# A minibinder on the surface of CheD

The surface covered by this binder was built largely from loops of the target, a probable chemoreceptor glutamine deamidase, CheD, from a candidate-phyla bacterium. It included a glycine-rich loop, several exposed hydrophobic side chains and a stretch rich in basic residues. The binder, a helical protein of 92 residues, met it mainly through its first and fourth helices.

Target sequence: MRIGIGEIGALRNEGEILSSGIGSCVLVVLYDSNTKVGGAAHILLPDERYSKSDRNENRFPKPAIINLLKEMERLGAEKTKIFARLIGGSSMFETDNHEPIGNKNVSSCRQVLTELGVPITGEDTGGTWGRSVNFNIETGKIKVTTYRIGIKEL

Starting binder sequence: MEELSEEERYERARELQRKFGKRLMDAVDRGDEEAYDEILRELFREMGYEPPPEEEITYELLREKIDEYTGEPPPTDGFYQIFEMAEKKFNQ

Co-folded model of the target and the binder:
């Protein structure tokens, strides 16, 4: 299963969730290791204030994470066992004292997950290079490939 | 014509973002739509394309041209963010 910008998806027991081209976007990865239900949301912007369009709310952390949690619970995940990992939020260009959108995306995802009571157990965020992700549902392991830097497992 | 390597494709996309990303975002931040439109035209010319009329420049069109210029889709999500913010700022 491949997850693009503003998309969410979840799987149970086996399979892989793939996402590439992660610069200043953030991939939110949720997992319940007891049920082997895992999912991801590919976040574009910190909240709806940044966009004029109200279509595809899954571009923003809060609606995307809520909708992803609902899908995971539909697949049998136990909400109190779900934990999160965050990947992305790099800075692809400089701004004039403007906080980079990548930093804002990471901060917004952290805030929403805290509000929803979902613990964050790992992050690979920031920097200046793009990332790609392979999330294995059976093992719960995330392979993060950061261009010109290498591979990290979460 | 040989396809660019993954590394070459990535570097081309990275260079576009480094060269144009700050300028586009700064124009959005200060509300300068004329500068924003001119910088977008410059971006198309940098890739070797004749810029279309400004009302026809969408993120999907830009992404298509970047994909042609760089090959397989490298991370260009910063331009997507800029287009969304510009649409809100300039009522596009």
């Amino acid at each position: 299963m491949r997850i693009g910008i503003g998309e969410i998806g979840a799987l149970r027991n086996e399979g892989e969730i793939l996402s590439s081209g992660i610069g200043s976007c953030v991939l939110v990865v949720l997992y319940d290791s007891n049920t082997k239900v895992g999912g991801a949301a590919h976040i574009l912007l910190p909240d709806e204030r940044y966009s004029k369009s109200d279509r595809n709310e899954n571009r923003f952390p809060k609606p995307a994470i809520i909708n992803l949690l609902k899908e995971m619970e539909r697949l049998g995940a136990e909400k109190t066992k779900i934990f999160a990992r965050l990947i992305g939020g790099s800075s692809m260009f400089e701004t004039d004292n403007h906080e980079p959108i990548g930093n804002k995306n990471v901060s917004s995802c952290r805030q929403v997950l805290t509000e929803l009571g979902v613990p964050i157990t790992g992050e690979d965020t920031g920097g200046t290079w793009g990332r790609s992700v392979n999330f294995n549902i059976e093992t719960g392991k995330i392979k993060v490939t950061t261009y010109r830097i290498g591979i990290k497992e979460l | 014509m040989e396809e660019l390597s993954e590394e070459e494709r990535y570097e081309r996309a990275r260079e576009l973002q480094r060269k144009f990303g700050k300028r586009l975002m700064d124009a959005v931040d200060r509300g300068d739509e004329e500068a924003y439109d001119e910088i977008l035209r410059e971006l198309f010319r940098e890739m070797g394309y004749e810029p279309p009329p400004e009302e026809e420049i969408t993120y999907e069109l830009l992404r298509e041209k970047i994909d042609e210029y760089t090959g397989e889709p490298p991370p260009t999500d910063g331009f997507y963010q800029i287009f969304e913010m510009a649409e809100k700022k300039f009522n596009q």

Every structure and outcome described here was predicted by computation, and nothing was measured. Each round edited the best design so far, the incumbent, and was judged against it.

## Round 1: I82F

The edit I82F, in the binder's fourth helix, was predicted to be deleterious. Ile82 had rested against the target's Phe93, and the new phenylalanine did the same. Elsewhere, binder Gln17 and Met25 gained contacts with the target loop carrying Phe93, while binder Lys22 left target Glu94 and binder Pro75 left target Gly21. The larger ring may have rearranged this packing without improving it. The starting design remained the incumbent.

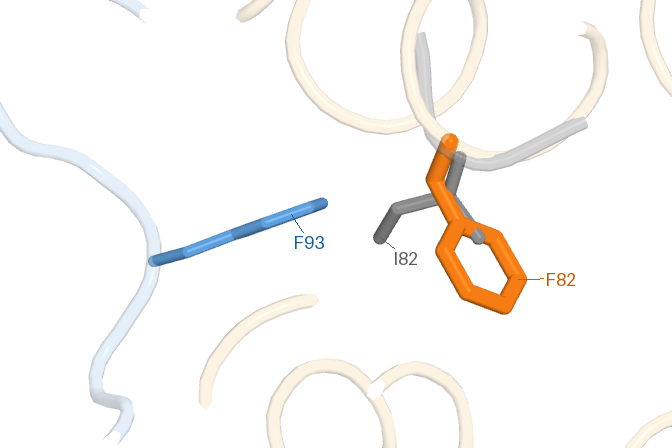
The edit I82F beside target Phe93, with the old side chain in gray, the new one in orange and target residues in blue. Here and below, any dashes link polar atoms that lie close in one sampled model; the discussion ignores those that don't recur across predictions.

## Round 2: I82W

With I82W, the modelled interaction became weaker. Tryptophan held no stable contact with the target, so the packing of Ile82 on target Phe93 was forfeited. Despite some gains elsewhere, the binder's first helix also lost contacts with target Trp129, Met92 and Glu94. Both aromatic replacements had now fallen short, suggesting that the site suited a more compact side chain, and Ile82 stayed.

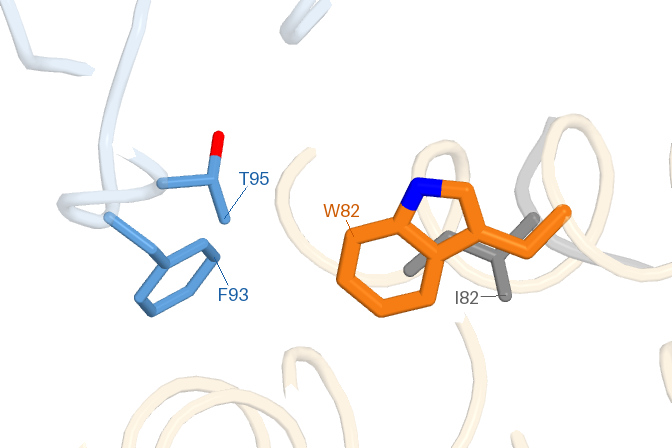
The edit I82W, shown with target Phe93 and Thr95.

## Round 3: M25V

M25V, in the first helix, was expected to hurt binding and was not kept. Binder Met25 had lain against target Phe93, as did the valine that replaced it. Valine is shorter and less favorable in a helix, but the contacts themselves offered no explanation for the decline.

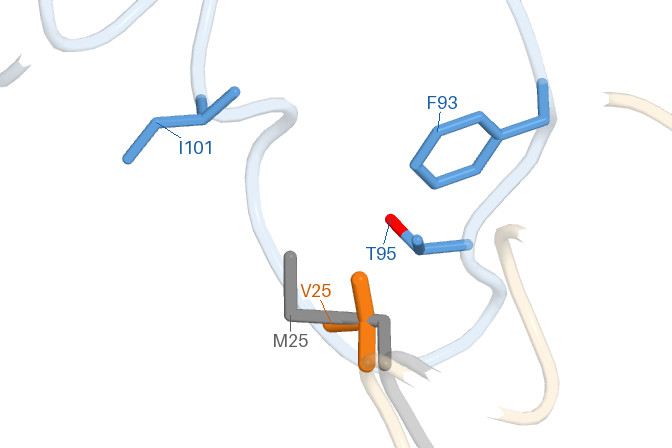
The edit M25V, with target Phe93, Thr95 and Ile101.

## Round 4: Q17D

The edit Q17D left the modelled interaction essentially unchanged. Gln17, in the binder's first helix, had packed against target Met92, whereas aspartate only grazed Met92 and Phe93. Binder Arg14 moved from target Trp129 to Met92, perhaps making up for the lost packing. The incumbent stood.

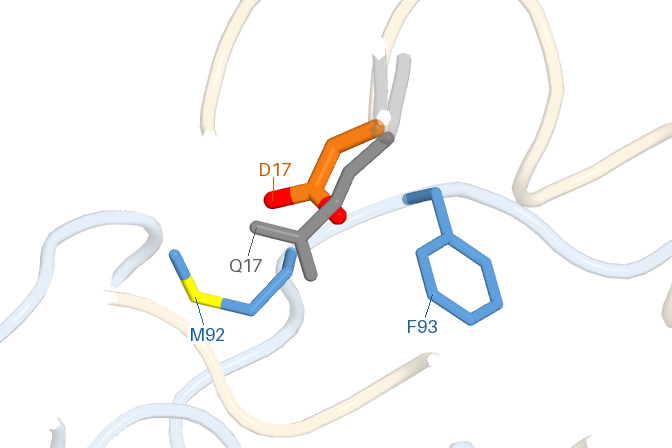
The edit Q17D near target Met92 and Phe93.

## Round 5: Q17N

Q17N made the modelled interaction much stronger. Asparagine kept the packing against target Met92 with a side chain one carbon shorter than glutamine. Farther away, binder Glu84 gained a salt bridge to target Arg55, and binder Pro75 lost its contact with target Gly21.

Aspartate, of nearly the same size, had brought no benefit, so a short, uncharged amide plausibly suited this hydrophobic neighborhood best. The contacts did not fully account for so large a gain. The Asn17 design became the incumbent.

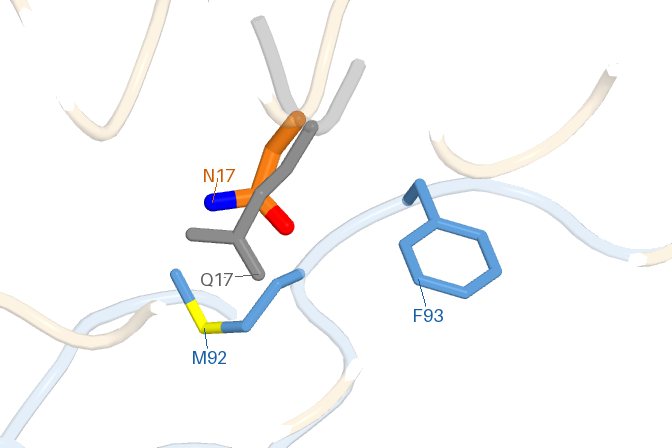
The edit Q17N near target Met92 and Phe93.

## Round 6: D67R and P75G

Together, D67R and P75G were predicted to be neutral. Position 67, in the binder's third helix, had no lasting target contact with either charge. Pro75, in the loop before the fourth helix, had packed on target Met92 and Gly130, while glycine merely brushed Met92 and the Gly21 to Gly23 stretch.

Binder Pro73 lost its backbone hydrogen bond to target Gly21, but binder Pro74 settled against target Gly21, Gly130 and Arg131. The loop seemed to have traded one set of contacts for another. Neither edit was retained.

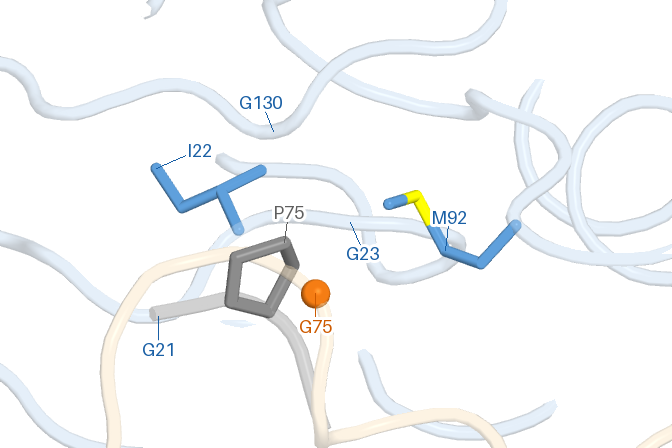
The edit P75G, with target Gly21, Ile22, Gly23, Met92 and Gly130.

## Round 7: D77E and M85F

The pair D77E and M85F, both in the fourth helix, was predicted to be strongly deleterious. Binder Asp77 had hydrogen-bonded to the backbone of target Gly23, Ser24 and Cys25, an arrangement typical of a carboxylate cupped by loop amides. The longer glutamate kept only the Gly23 bond among these, and reached target His42, Ile5 and Ile22. Binder Met85 had packed on target Tyr50 and Ile101, but phenylalanine scarcely met Tyr50.

The whole binder shifted, and its Glu7 lost a salt bridge to target Arg148. Either edit could have been responsible, and both were discarded.

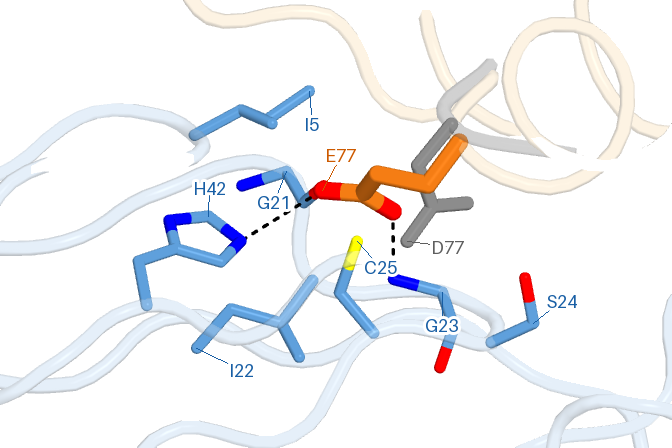
The edit D77E, with target Ile5, Gly21 to Cys25, and His42.

## Round 8: D29R and R63H

Combining D29R with R63H was expected to hurt binding severely. Asp29, in the binder's first helix, had leaned on target His98. Arginine did so too, but brought a positive charge close to target Lys104. In the third helix, binder Arg63 had only skimmed target Ile5, and histidine made no stable contact. Binder Asn91 also lost its backbone hydrogen bond to target Lys52. Charge repulsion was a plausible contributor, though the edits were not tested separately. The incumbent was unchanged.

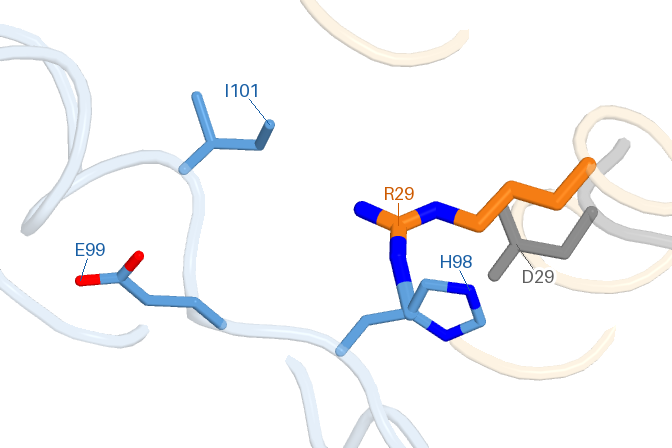
The edit D29R, with target His98, Glu99 and Ile101.

## Round 9: D77N and M85L

The modelled interaction weakened sharply with D77N and M85L. Binder Asn77 hydrogen-bonded to the backbone of target Gly21 and Gly23, abandoning the bonds that aspartate had made to Ser24 and Cys25. Binder Leu85 still packed on target Tyr50 but no longer on Ile101.

Read alongside round 7, this suggested that the target loop needed both the length and the charge of aspartate. Position 85 had changed both times, however, so the inference remained tentative. The pair was dropped.

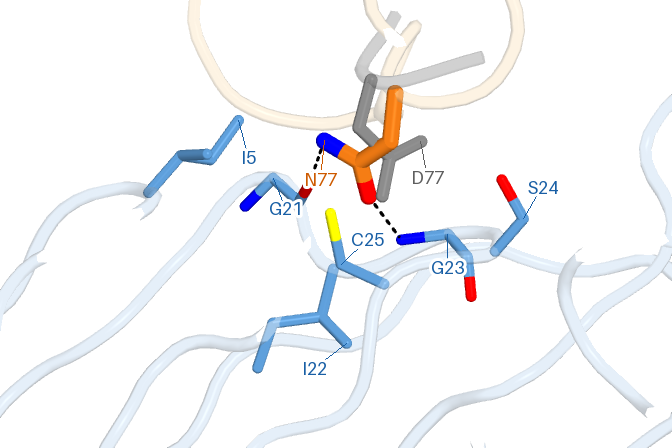
The edit D77N, with target Ile5 and Gly21 to Cys25.

## Round 10: Q81N and E87Y

Q81N and E87Y, both in the fourth helix, were together predicted to be highly deleterious. Binder Gln81 had hydrogen-bonded to target Ser24 and to the backbone of Ser24 and Leu44, while packing among Leu44, Leu45 and Ile101. The shorter asparagine gave up the Ser24 backbone bond and the Leu44 packing.

At binder position 87, tyrosine replaced a salt bridge to target Arg55 with packing on Lys52. Binder Glu84 also lost packing on target Leu44 and Arg59. Poorer reach and lost charge pairing may both have mattered, and neither edit was kept.

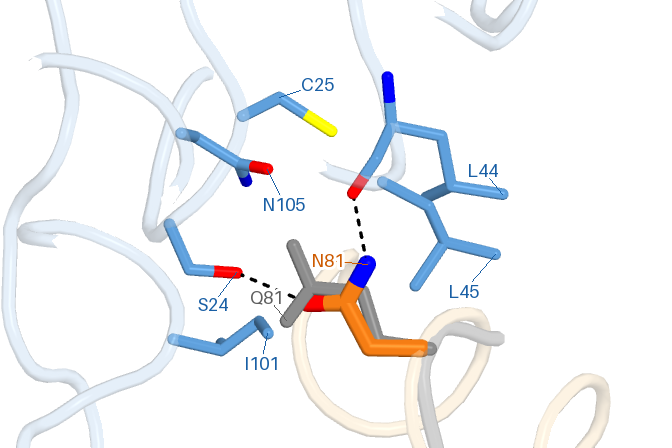
The edit Q81N, with target Ser24, Cys25, Leu44, Leu45, Ile101 and Asn105.

## Round 11: P52E and N91D

P52E with N91D was expected to help binding. Binder position 52, in a loop, had no persistent target contact before or after. Near the binder's C-terminus, Asn91 had hydrogen-bonded to target Lys52 through both backbone and side chain. Aspartate kept the backbone bond and turned the other into a salt bridge.

Binder Glu6 also gained packing on target Tyr147, and binder Glu72 a hydrogen bond to target Ser20. The new charge pair offered the most direct explanation, although an indirect effect of P52E could not be excluded. Both edits joined Q17N in the new incumbent.

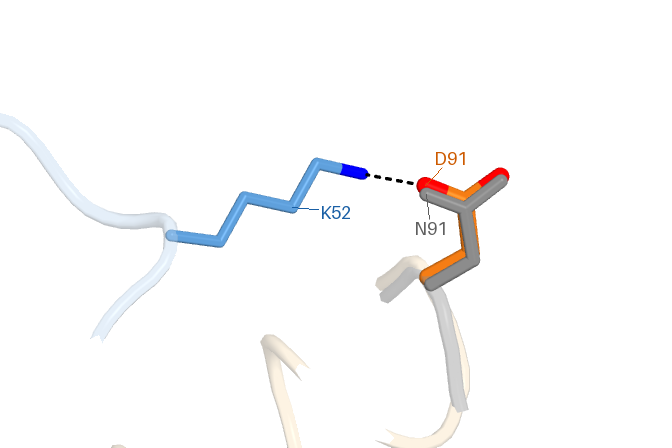
The edit N91D beside target Lys52.

## Round 12: E7Q and K22W

After E7Q and K22W, both in the first helix, the modelled interaction was far weaker. Binder Glu7 had formed a salt bridge with target Arg148, whereas glutamine made only glancing contact with Tyr147. Binder Lys22 had paired with target Asp96 and packed on Glu94, while tryptophan hardly engaged that loop. Each edit removed a complementary charge with little in return, which probably explained the loss, though their shares were unknown. Both were rejected.

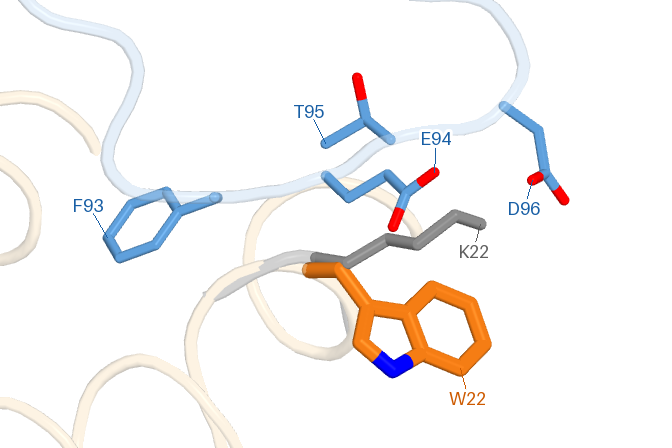
The edit K22W, with target Phe93, Glu94, Thr95 and Asp96.

## Round 13: K88Y

On its own, K88Y was predicted to be strongly deleterious. Lys88, in the binder's fourth helix, had stretched along target Arg49, Tyr50, Ser51 and Lys52 and hydrogen-bonded to the Arg49 backbone. Tyrosine reached only Ser51 and Lys52. The distant contacts of binder Glu6 and Glu7 with target Tyr147 and Arg148 also disappeared. A flexible chain ending in an amine apparently followed this surface better than a rigid ring, and lysine was retained.

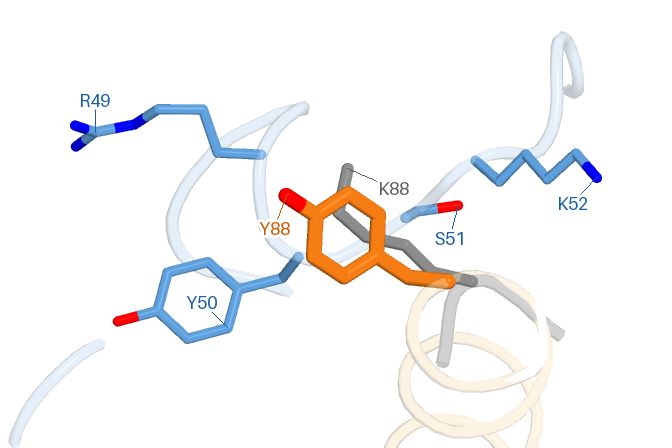
The edit K88Y, with target Arg49, Tyr50, Ser51 and Lys52.

## Round 14: Q81M and M85W

A large drop in predicted binding followed Q81M and M85W. Binder Met81 preserved the packing on target Leu44, Leu45 and Ile101 and added Ser24 and Cys25, but lacked glutamine's hydrogen bonds. Binder Trp85 touched target Ile101 as well as Tyr50, where methionine in this incumbent had touched only Tyr50.

Meanwhile, binder Asn17, Lys22 and Lys88 lost packing on target Met92, Glu94 and Tyr50, respectively. The added hydrophobic contact apparently failed to repay the lost hydrogen bonds, or the bulky indole disturbed the fit. The incumbent stood.

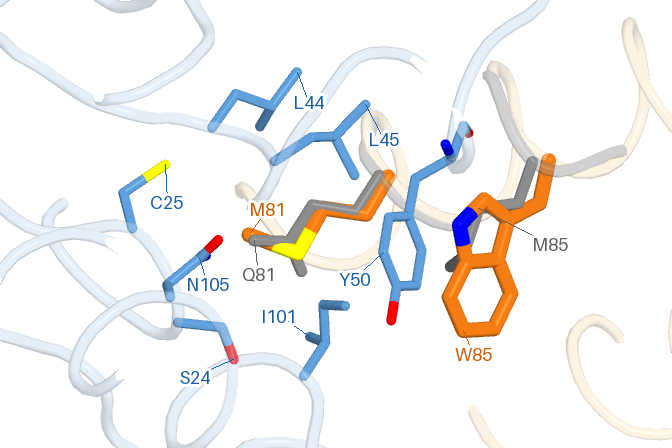
The edits Q81M and M85W, with target Ser24, Cys25, Leu44, Leu45, Tyr50, Ile101 and Asn105.

## Round 15: M25V

M25V, now made on the incumbent from round 11, was predicted to be neutral. Valine again took over methionine's packing on target Phe93, and binder Lys88 lost its hydrogen bond to the backbone of target Arg49. The same edit had been unfavorable in round 3, so its cost seemed to depend on the rest of the design, in a way the contacts did not explain. Met25 stayed.

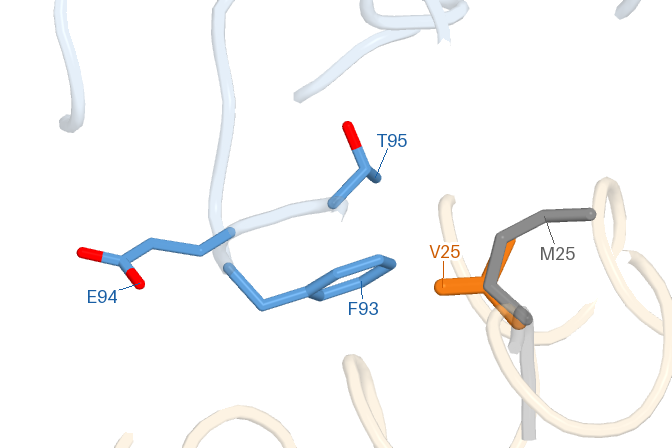
The edit M25V, with target Phe93, Glu94 and Thr95.

## What the predictions favored

The best design overall was that of round 11, carrying Q17N, P52E and N91D. Its modelled interaction was much stronger than that of the starting design, and its interface was predicted with confidence.

Final binder sequence: MEELSEEERYERARELNRKFGKRLMDAVDRGDEEAYDEILRELFREMGYEPEPEEEITYELLREKIDEYTGEPPPTDGFYQIFEMAEKKFDQ

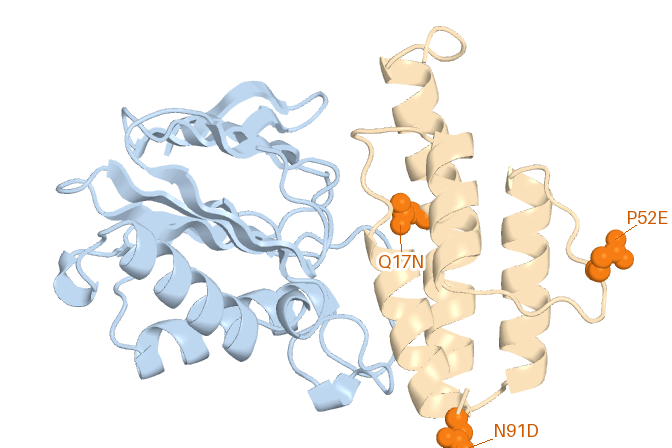
The whole final complex, with the target in pale blue, the binder in pale orange and the side chains that differ from the start as orange spheres.

The predictions favored a fourth helix anchored by closely fitted polar side chains: binder Asp77 against the backbone of target Gly23 to Cys25, Gln81 bridging target Ser24 and Leu44, and Lys88 reaching the backbone of target Arg49. Around the target's Met92 and Phe93, they favored a short, neutral Asn17 and a compact Ile82 on the binder, with methionine the safer choice at 25. Binder Met85 lay against target Tyr50, and no design that replaced it improved.

Complementary charges framed this center. Binder Glu84, Glu87 and Asp91 faced the target's basic patch of Lys52, Arg55 and Arg59, while binder Glu7 paired with target Arg148 and binder Lys22 with target Asp96.

The predictions argued most directly against aromatic rings at binder positions 82 and 88. On the less certain evidence of paired edits, they also discouraged changing the length or chemistry of Asp77 and Gln81, removing salt bridges, and placing a positive charge at binder position 29, near target Lys104.